# Mutants of a minibinder against UDP-3-O-acyl-N-acetylglucosamine deacetylase

The target was UDP-3-O-acyl-N-acetylglucosamine deacetylase from Planctomycetia.

Target sequence: MRALNTQHTINAPCSISGRGYWTGKPITLCFLPAEAEEGITFLRSDQPHTQAVQAVSEHAAGLSMRTQIGSESLKFDMVEHVMAALHGMGVDNVRVVADSEEMPGMDGSSFHLALKLQGVGLRPQSATRQYFRINTPLRVGDDQRWILAEPLDADGLEVEYQLDYGPDSPIGQASFRTRLTPEIFLRELAPARTFITEAEAQYLQSQGLAPHATHQDLLVFGAHGPIDNRLRFQDECARHKALDLVGDLALAGVHLLGRITACKSGHQLNAEMTRLLRRNYLEQHARESHSSSKRVAA

Starting binder sequence: SDELFEELVELIKELIKNGNLKMIKFLIDELLERVEDVKEMKKIFKQLFKDLGEDDQEDYKKYIKKALKIVKRKKKKKKKKK

Folding the sequences together gives this model.
Amino acid sequence: MRALNTQHTINAPCSISGRGYWTGKPITLCFLPAEAEEGITFLRSDQPHTQAVQAVSEHAAGLSMRTQIGSESLKFDMVEHVMAALHGMGVDNVRVVADSEEMPGMDGSSFHLALKLQGVGLRPQSATRQYFRINTPLRVGDDQRWILAEPLDADGLEVEYQLDYGPDSPIGQASFRTRLTPEIFLRELAPARTFITEAEAQYLQSQGLAPHATHQDLLVFGAHGPIDNRLRFQDECARHKALDLVGDLALAGVHLLGRITACKSGHQLNAEMTRLLRRNYLEQHARESHSSSKRVAA
Amino acid sequence: SDELFEELVELIKELIKNGNLKMIKFLIDELLERVEDVKEMKKIFKQLFKDLGEDDQEDYKKYIKKALKIVKRKKKKKKKKK
């Protein structure tokens, strides 16, 4: 069994601290190594008697502006950037311990966590990594907003995001496509920051949301581009939507082999595709023998 | 393992140093699950105790006492099985 096809956990514990975007509450996340086959799980340090929540689509909800996991009694909010960093950097098994409800916003990207994960490194484990090969086209959405998952004649995952806010929007139109590897994720996706328009920012603040956010905590677009900020990439907004897509797709609980193209999708549509992919994976898994190496095959 | 144990100790020290005490109770409980030697445990808790303010040190004295009882019970259980 090759190391690239094995499950991985983090080589050492690590932590990040920040504030939730919407709540403004301080948050610390601790990441602890986990045993093979545990998956990515979330738990609260202040509620240690509760069961850990598996970060899979059965426990997830895609909302208009964020993704949540948990149950009615215990929720973890805004998990997409944490999930993107964990999955994009190749972590299969890890315990995510939070001391508050909302994940840290940081600079609106996955970059800080991705660097922490790179710094501690990953440790291969004896279990085989689980894959789902997309064998037939799957589509969700409508003519305007859609996600297409389709076969790829290669072992790996290709993602494309087509961003279109129209020609009159300062955000504009862009497309980003890549073959996803941990190295490409860290270099080309992880630094891409979340963004909103100035009108949206003003509305959210009038509702008492995001009380501490500044033009340095995320990209705020005025009529002429980012306010008091500069893009890290010409296509940063498209890259950030691709980052969100990777984070939401990670809730399938399996590594995907194929091509996924998204046009103007948000967390709700991303979650719909993720549920579909996970359902197909579980049905395929149930039909195959229980310990067969065929489950690893592309 | 011994490596995870020492790495947890270093993480706890970092959180103490940065004033992030909300997480420390949880991590100390994780650390206690890995302790098998009373002498080593006392050494580690003295290091952790040294880095805390006096009010915080009083709170953690309860955990030190609890840890000693747990480790002593584990040691007795091992001897009886043999």

Every structure and effect reported here was predicted by computation, not measured.

## L11I+M23I+R34K

In the starting binder, the initial reference, L11 touched target C14, M23 lay among target T28, C30, S45, V97, A98 and D99, and R34 neared the like-charged target R95. By the model's reckoning, the mutant bound far more weakly. It could not be placed reliably, leaving the cause unresolved, although β-branched isoleucine may have fitted these helical sites poorly.

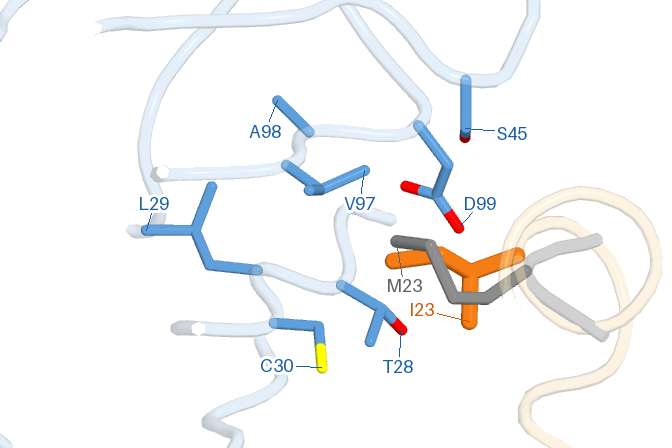
M23I near target T28, C30 and V97, with the old side chain gray, the new orange and target residues blue. Throughout, dashed lines are the polar contacts of just the one model drawn; some don't hold up in repeat predictions, and the text doesn't count them.

## L4F+L15T

In binder helix 1, L4 rested against target P13 and P33, while L15 grazed target S15, T28 and C30. Predicted binding after L4F+L15T was far worse than the reference's. No dependable complex emerged; added bulk at position 4 or weaker hydrophobic packing at 15 could have been responsible.

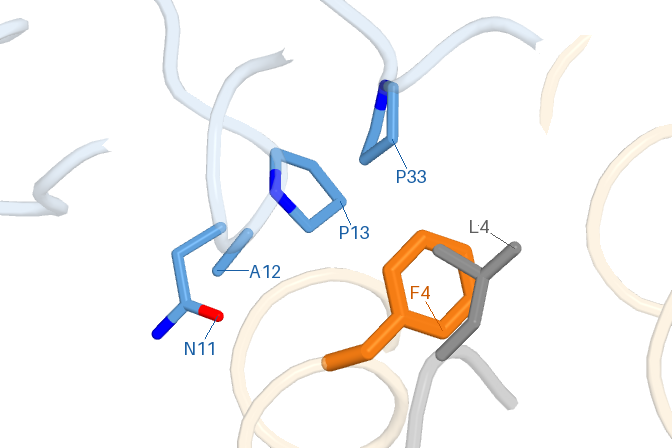
L4F beside target P13 and P33.

## F5V+E7Q

Binder F5 had no persistent target contact, and E7 lay against target loop residues A12 and P13. The target was predicted to find this mutant a tighter partner, and it became the reference. Q7 kept the same neighbors and V5 gained none, so contacts did not explain the improvement. Removing a charge beside nonpolar residues may have helped, but neither mutation was tested alone.

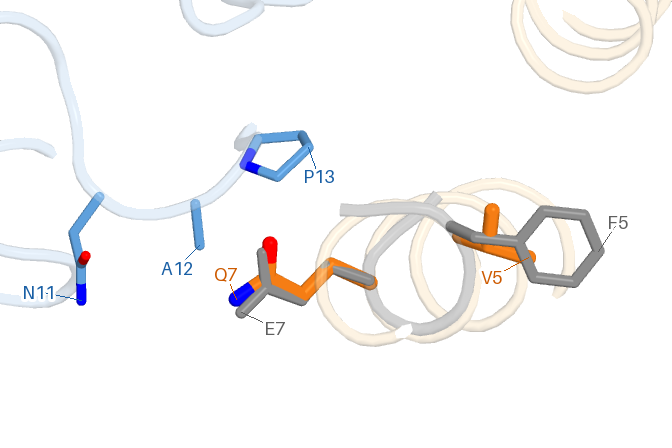
E7Q and F5V with target N11, A12 and P13.

## L11F+N20K+E30Y

Binder L11 touched target C14, loop residue N20 hydrogen-bonded to target T28 and D99, and E30 in helix 2 met target L32 and formed a salt bridge with target R95. The model suggested that these mutations hindered recognition. F11 reached target P13, C14, S15 and C30, and Y30 hydrogen-bonded to the target P33 backbone, but K20 only brushed target D99. Losing the original polar contacts may have outweighed these gains, even though binder E33 took over the salt bridge.

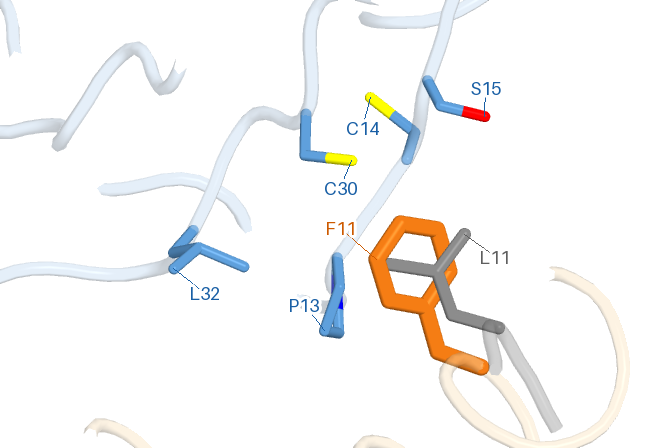
L11F among target P13, C14, S15 and C30.

## L4Y+F26A+K39E

Binder L4 contacted target P13 and P33, F26 in helix 2 covered target L43, S45 and V97, and K39 in helix 3 had no steady partner. Introduced into the reference, the mutations produced a predicted loss of binding. Y4 retained both prolines, whereas A26 merely skimmed target S45, suggesting that uncovering the hydrophobic patch was costly.

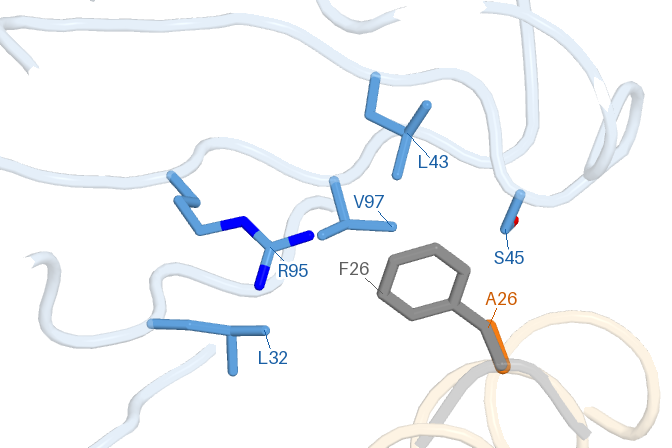
F26A over target L43, S45 and V97.

## N20A+M23I

Binder N20 hydrogen-bonded to target T28 and D99, and M23 in helix 2 spanned target T28, C30, S45, V97 and A98. The mutant was dropped, being predicted to bind worse. A20 lost those hydrogen bonds, and I23 no longer reached target S45 or A98. Either shorter side chain could have loosened the fit.

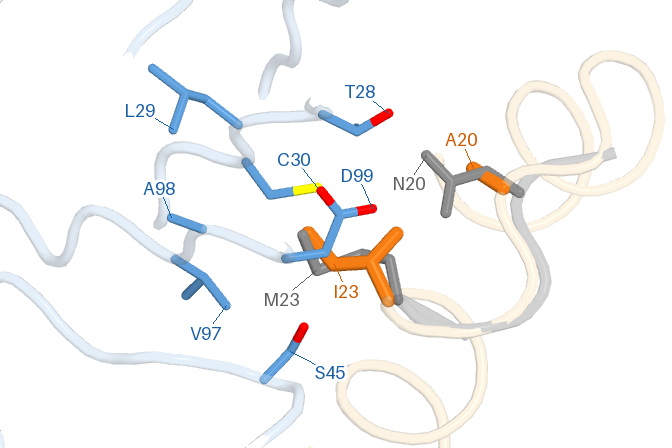
M23I and N20A near target T28, C30, V97 and D99.

## N20P+K22S+K25R

Binder N20 hydrogen-bonded to target T28 and D99; in helix 2, K22 grazed target S45, D46 and D99, and K25 made no lasting contact. The model rated the mutant a stronger binder, and it became the reference, retaining F5V+E7Q.

P20 settled against target T28 and D99, while S22 hydrogen-bonded to target S45 and touched target D46. R25 stayed unengaged. Binder Q7 gained a hydrogen bond to the target N11 backbone and L11 reached target C30, although L8 and L27 loosened their contacts. Proline may have stiffened the binder loop while the short serine fitted the target's polar edge, but their contributions were not separated.

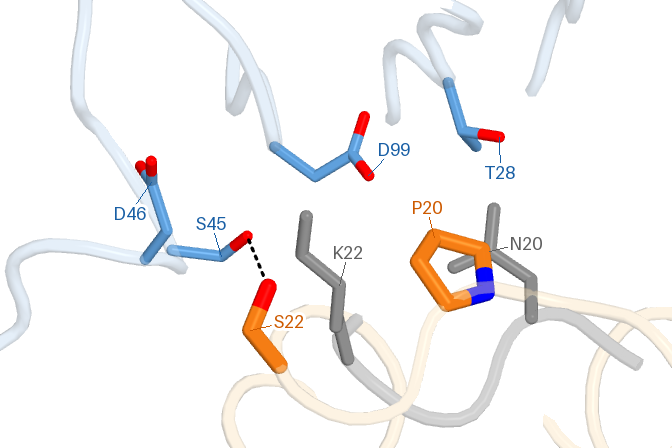
K22S and N20P with target T28, S45, D46 and D99.

## Q7E+L27R

Binder Q7 engaged target N11, A12 and P13, and L27 in helix 2 lightly touched target C30 and L32. Computed binding after Q7E+L27R was far worse than the reference's, and the binding mode was uncertain. Because the starting design had accommodated E7, the long, charged arginine facing nonpolar strand residues seemed the likelier main cause.

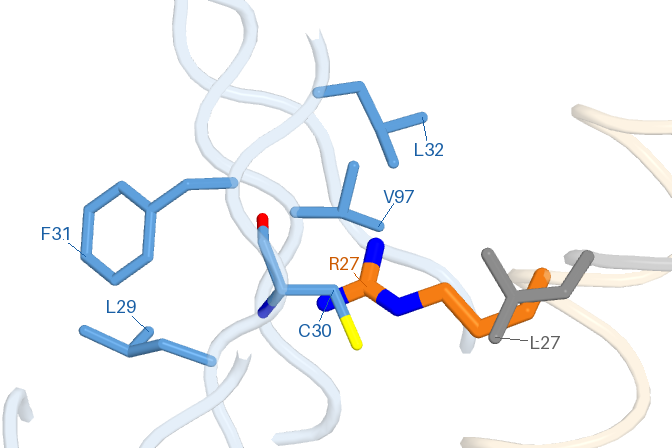
L27R, overlaid on the reference pose, near target C30, L32 and V97.

## G19R+M23I+I70L

Binder M23 spanned target T28, C30, S45, V97 and A98; loop residue G19 and helix 4 residue I70 lacked stable contacts. The mutant was predicted to be a looser partner. I23 gained target D99 but again lost S45 and A98, while R19 and L70 stayed unengaged. Methionine's reach probably mattered, though replacing glycine could also have strained the loop.

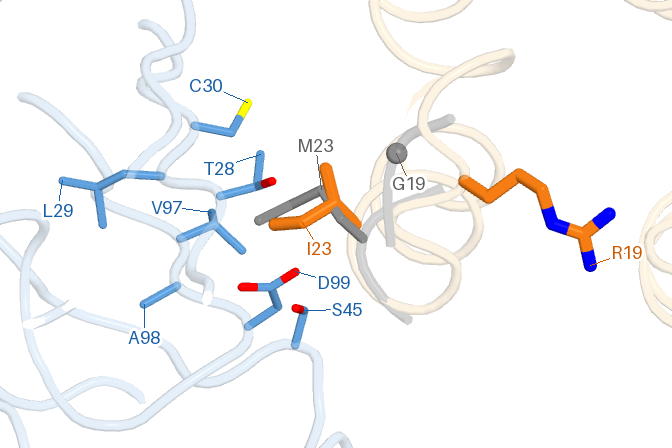
M23I and G19R with target T28, S45, V97 and D99.

## M23F+F26A+L27K

Binder M23 and F26 shared target S45 and V97, and L27 bordered target C30 and L32. Modelling suggested that the mutations greatly hindered recognition. No reliable arrangement was found, plausibly because a rigid ring, a gap and a charge together disrupted the hydrophobic face of helix 2.

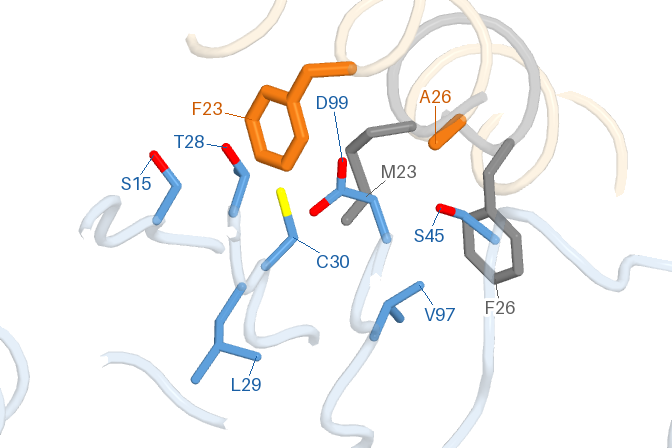
M23F and F26A, overlaid on the reference pose, near target C30, S45 and V97.

## Q7K+M23H+R34K

Binder Q7 hydrogen-bonded to the target N11 backbone, M23 filled the site around target C30 and V97, and R34 neared target R95. Together, the mutations produced a large loss in predicted binding. K7 lost the backbone bond, K34 made no steady contact, and H23 hydrogen-bonded to target S45 and the T28 backbone. These new bonds may not have repaid the cost of burying a more polar side chain.

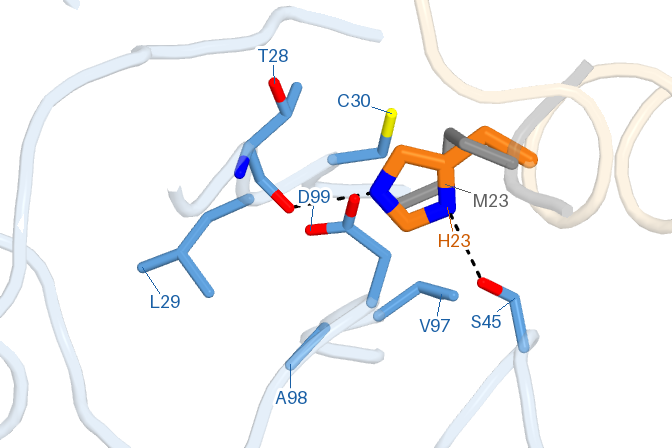
M23H among target T28, C30, S45 and V97.

## L8E+F26L+E30S

Binder L8 grazed target P13 and L32, F26 covered target L43, S45 and V97, and E30 engaged target L32 and R95. The mutant was discarded, with far worse predicted binding. L26 fell short of target L43, S30 lost both partners, and E8 only brushed target P13. Reduced packing and the missing salt bridge probably both contributed.

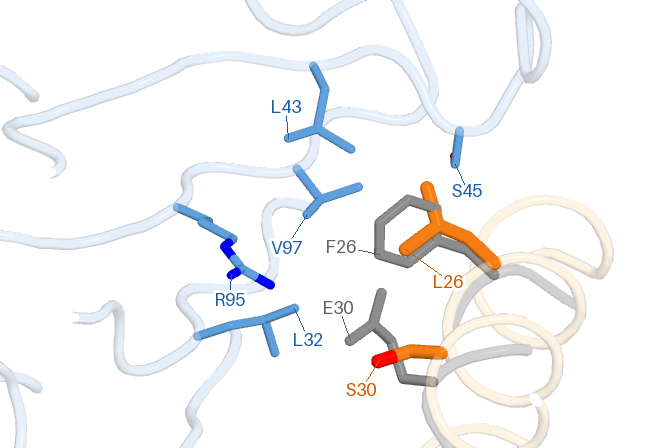
F26L and E30S with target L32, L43, R95 and V97.

## E6R+F26A+K39G

Of these binder residues, only F26 steadily touched the target, at L43, S45 and V97. The model judged the mutant a weaker binder than the reference. A26 barely reached target S45 and V97, and R6 and G39 stayed unengaged. This again implicated the lost ring, although glycine could also have destabilized helix 3.

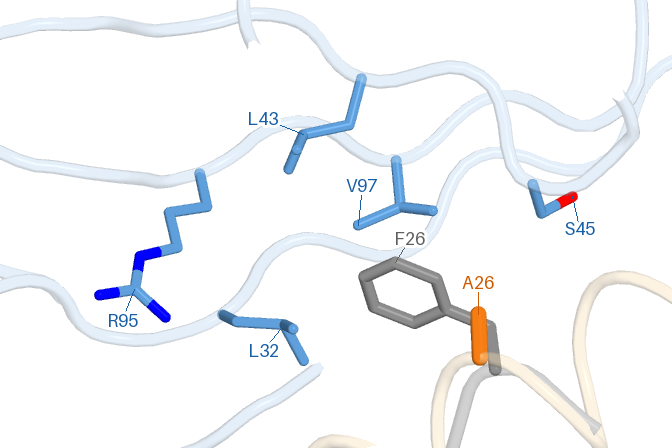
F26A facing target L43, S45 and V97.

## Q7F+L11Y+E30D

Binder Q7 hydrogen-bonded to the target N11 backbone, L11 contacted target C14 and C30, and E30 paired with target R95. Expected binding was far below the reference's. No trustworthy pose resulted; the rings may have crowded helix 1 against the target, and the shorter aspartate may have paired poorly.

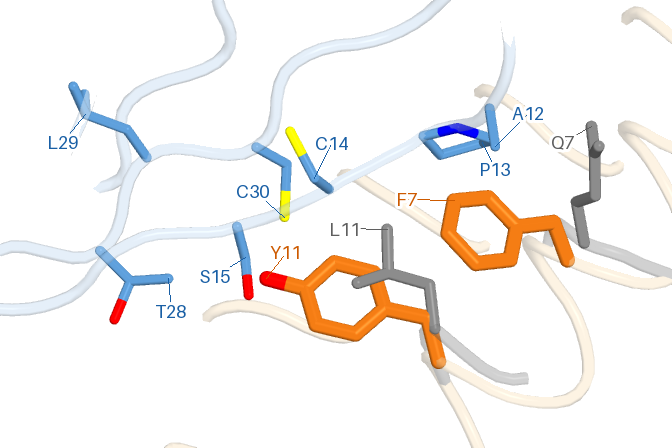
L11Y and Q7F, overlaid on the reference pose, near target P13, C14 and C30.

## P20E+L27A

Binder P20 rested on target T28 and D99, and L27 skimmed target C30 and L32. The target was predicted to find this mutant a far looser partner. E20 only grazed the proline's former neighbors, and A27 lost contact. Repulsion from target D99, a more flexible loop or thinner hydrophobic packing could each have contributed.

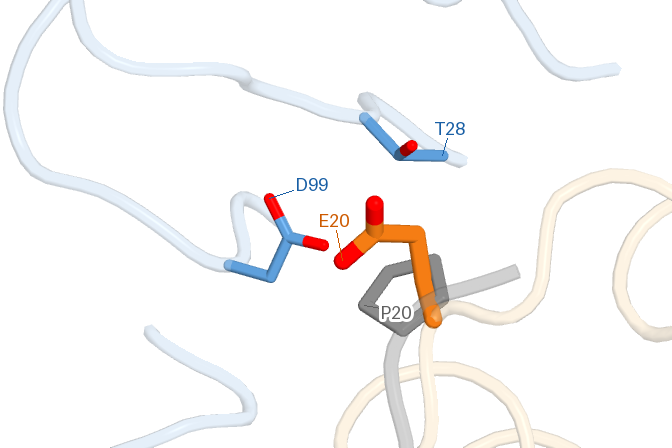
P20E beside target T28 and D99.

## E3K+D51A+V71A

Binder E3 in helix 1, D51 in a loop and V71 in helix 4 had no persistent target contacts. The model indicated that the mutations hindered recognition. K3 brushed target N11 and binder L27 regained target L32, neither of which explained the loss; an effect on the binder's fold was possible.

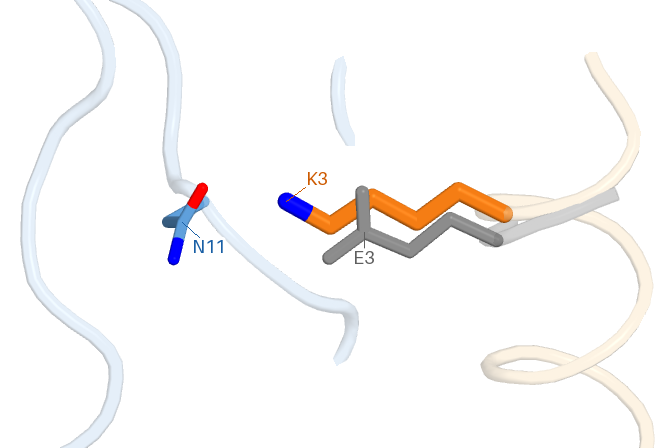
E3K beside target N11.

## F5V+E7Q+N20P+K22S+K25R

The best design carried these five mutations. It had a confidently modelled interface and was predicted to bind far better than the start.

Final binder sequence: SDELVEQLVELIKELIKNGPLSMIRFLIDELLERVEDVKEMKKIFKQLFKDLGEDDQEDYKKYIKKALKIVKRKKKKKKKKK

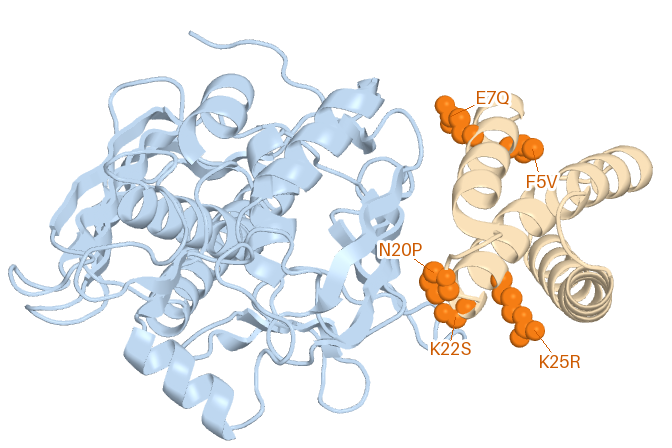
The final complex, with the target pale blue, the binder pale orange and side chains differing from the start as orange spheres.

Because mutations were always combined, preferences at single positions remained inferences. The predictions favored a hydrophobic center against the target's strands: flexible M23 across target T28, C30 and V97, aromatic F26 over target L43 and V97, and L11 on target C14 and C30. Around it, they favored L4 against target P13 and P33, neutral Q7 at the target N11 backbone, rigid P20 by target T28 and D99, small polar S22 at target S45, and acidic E30 opposite target R95. They disfavored combinations that replaced binder L11, M23 or E30, shrank F26, or put a charge at binder position 8, 20 or 27.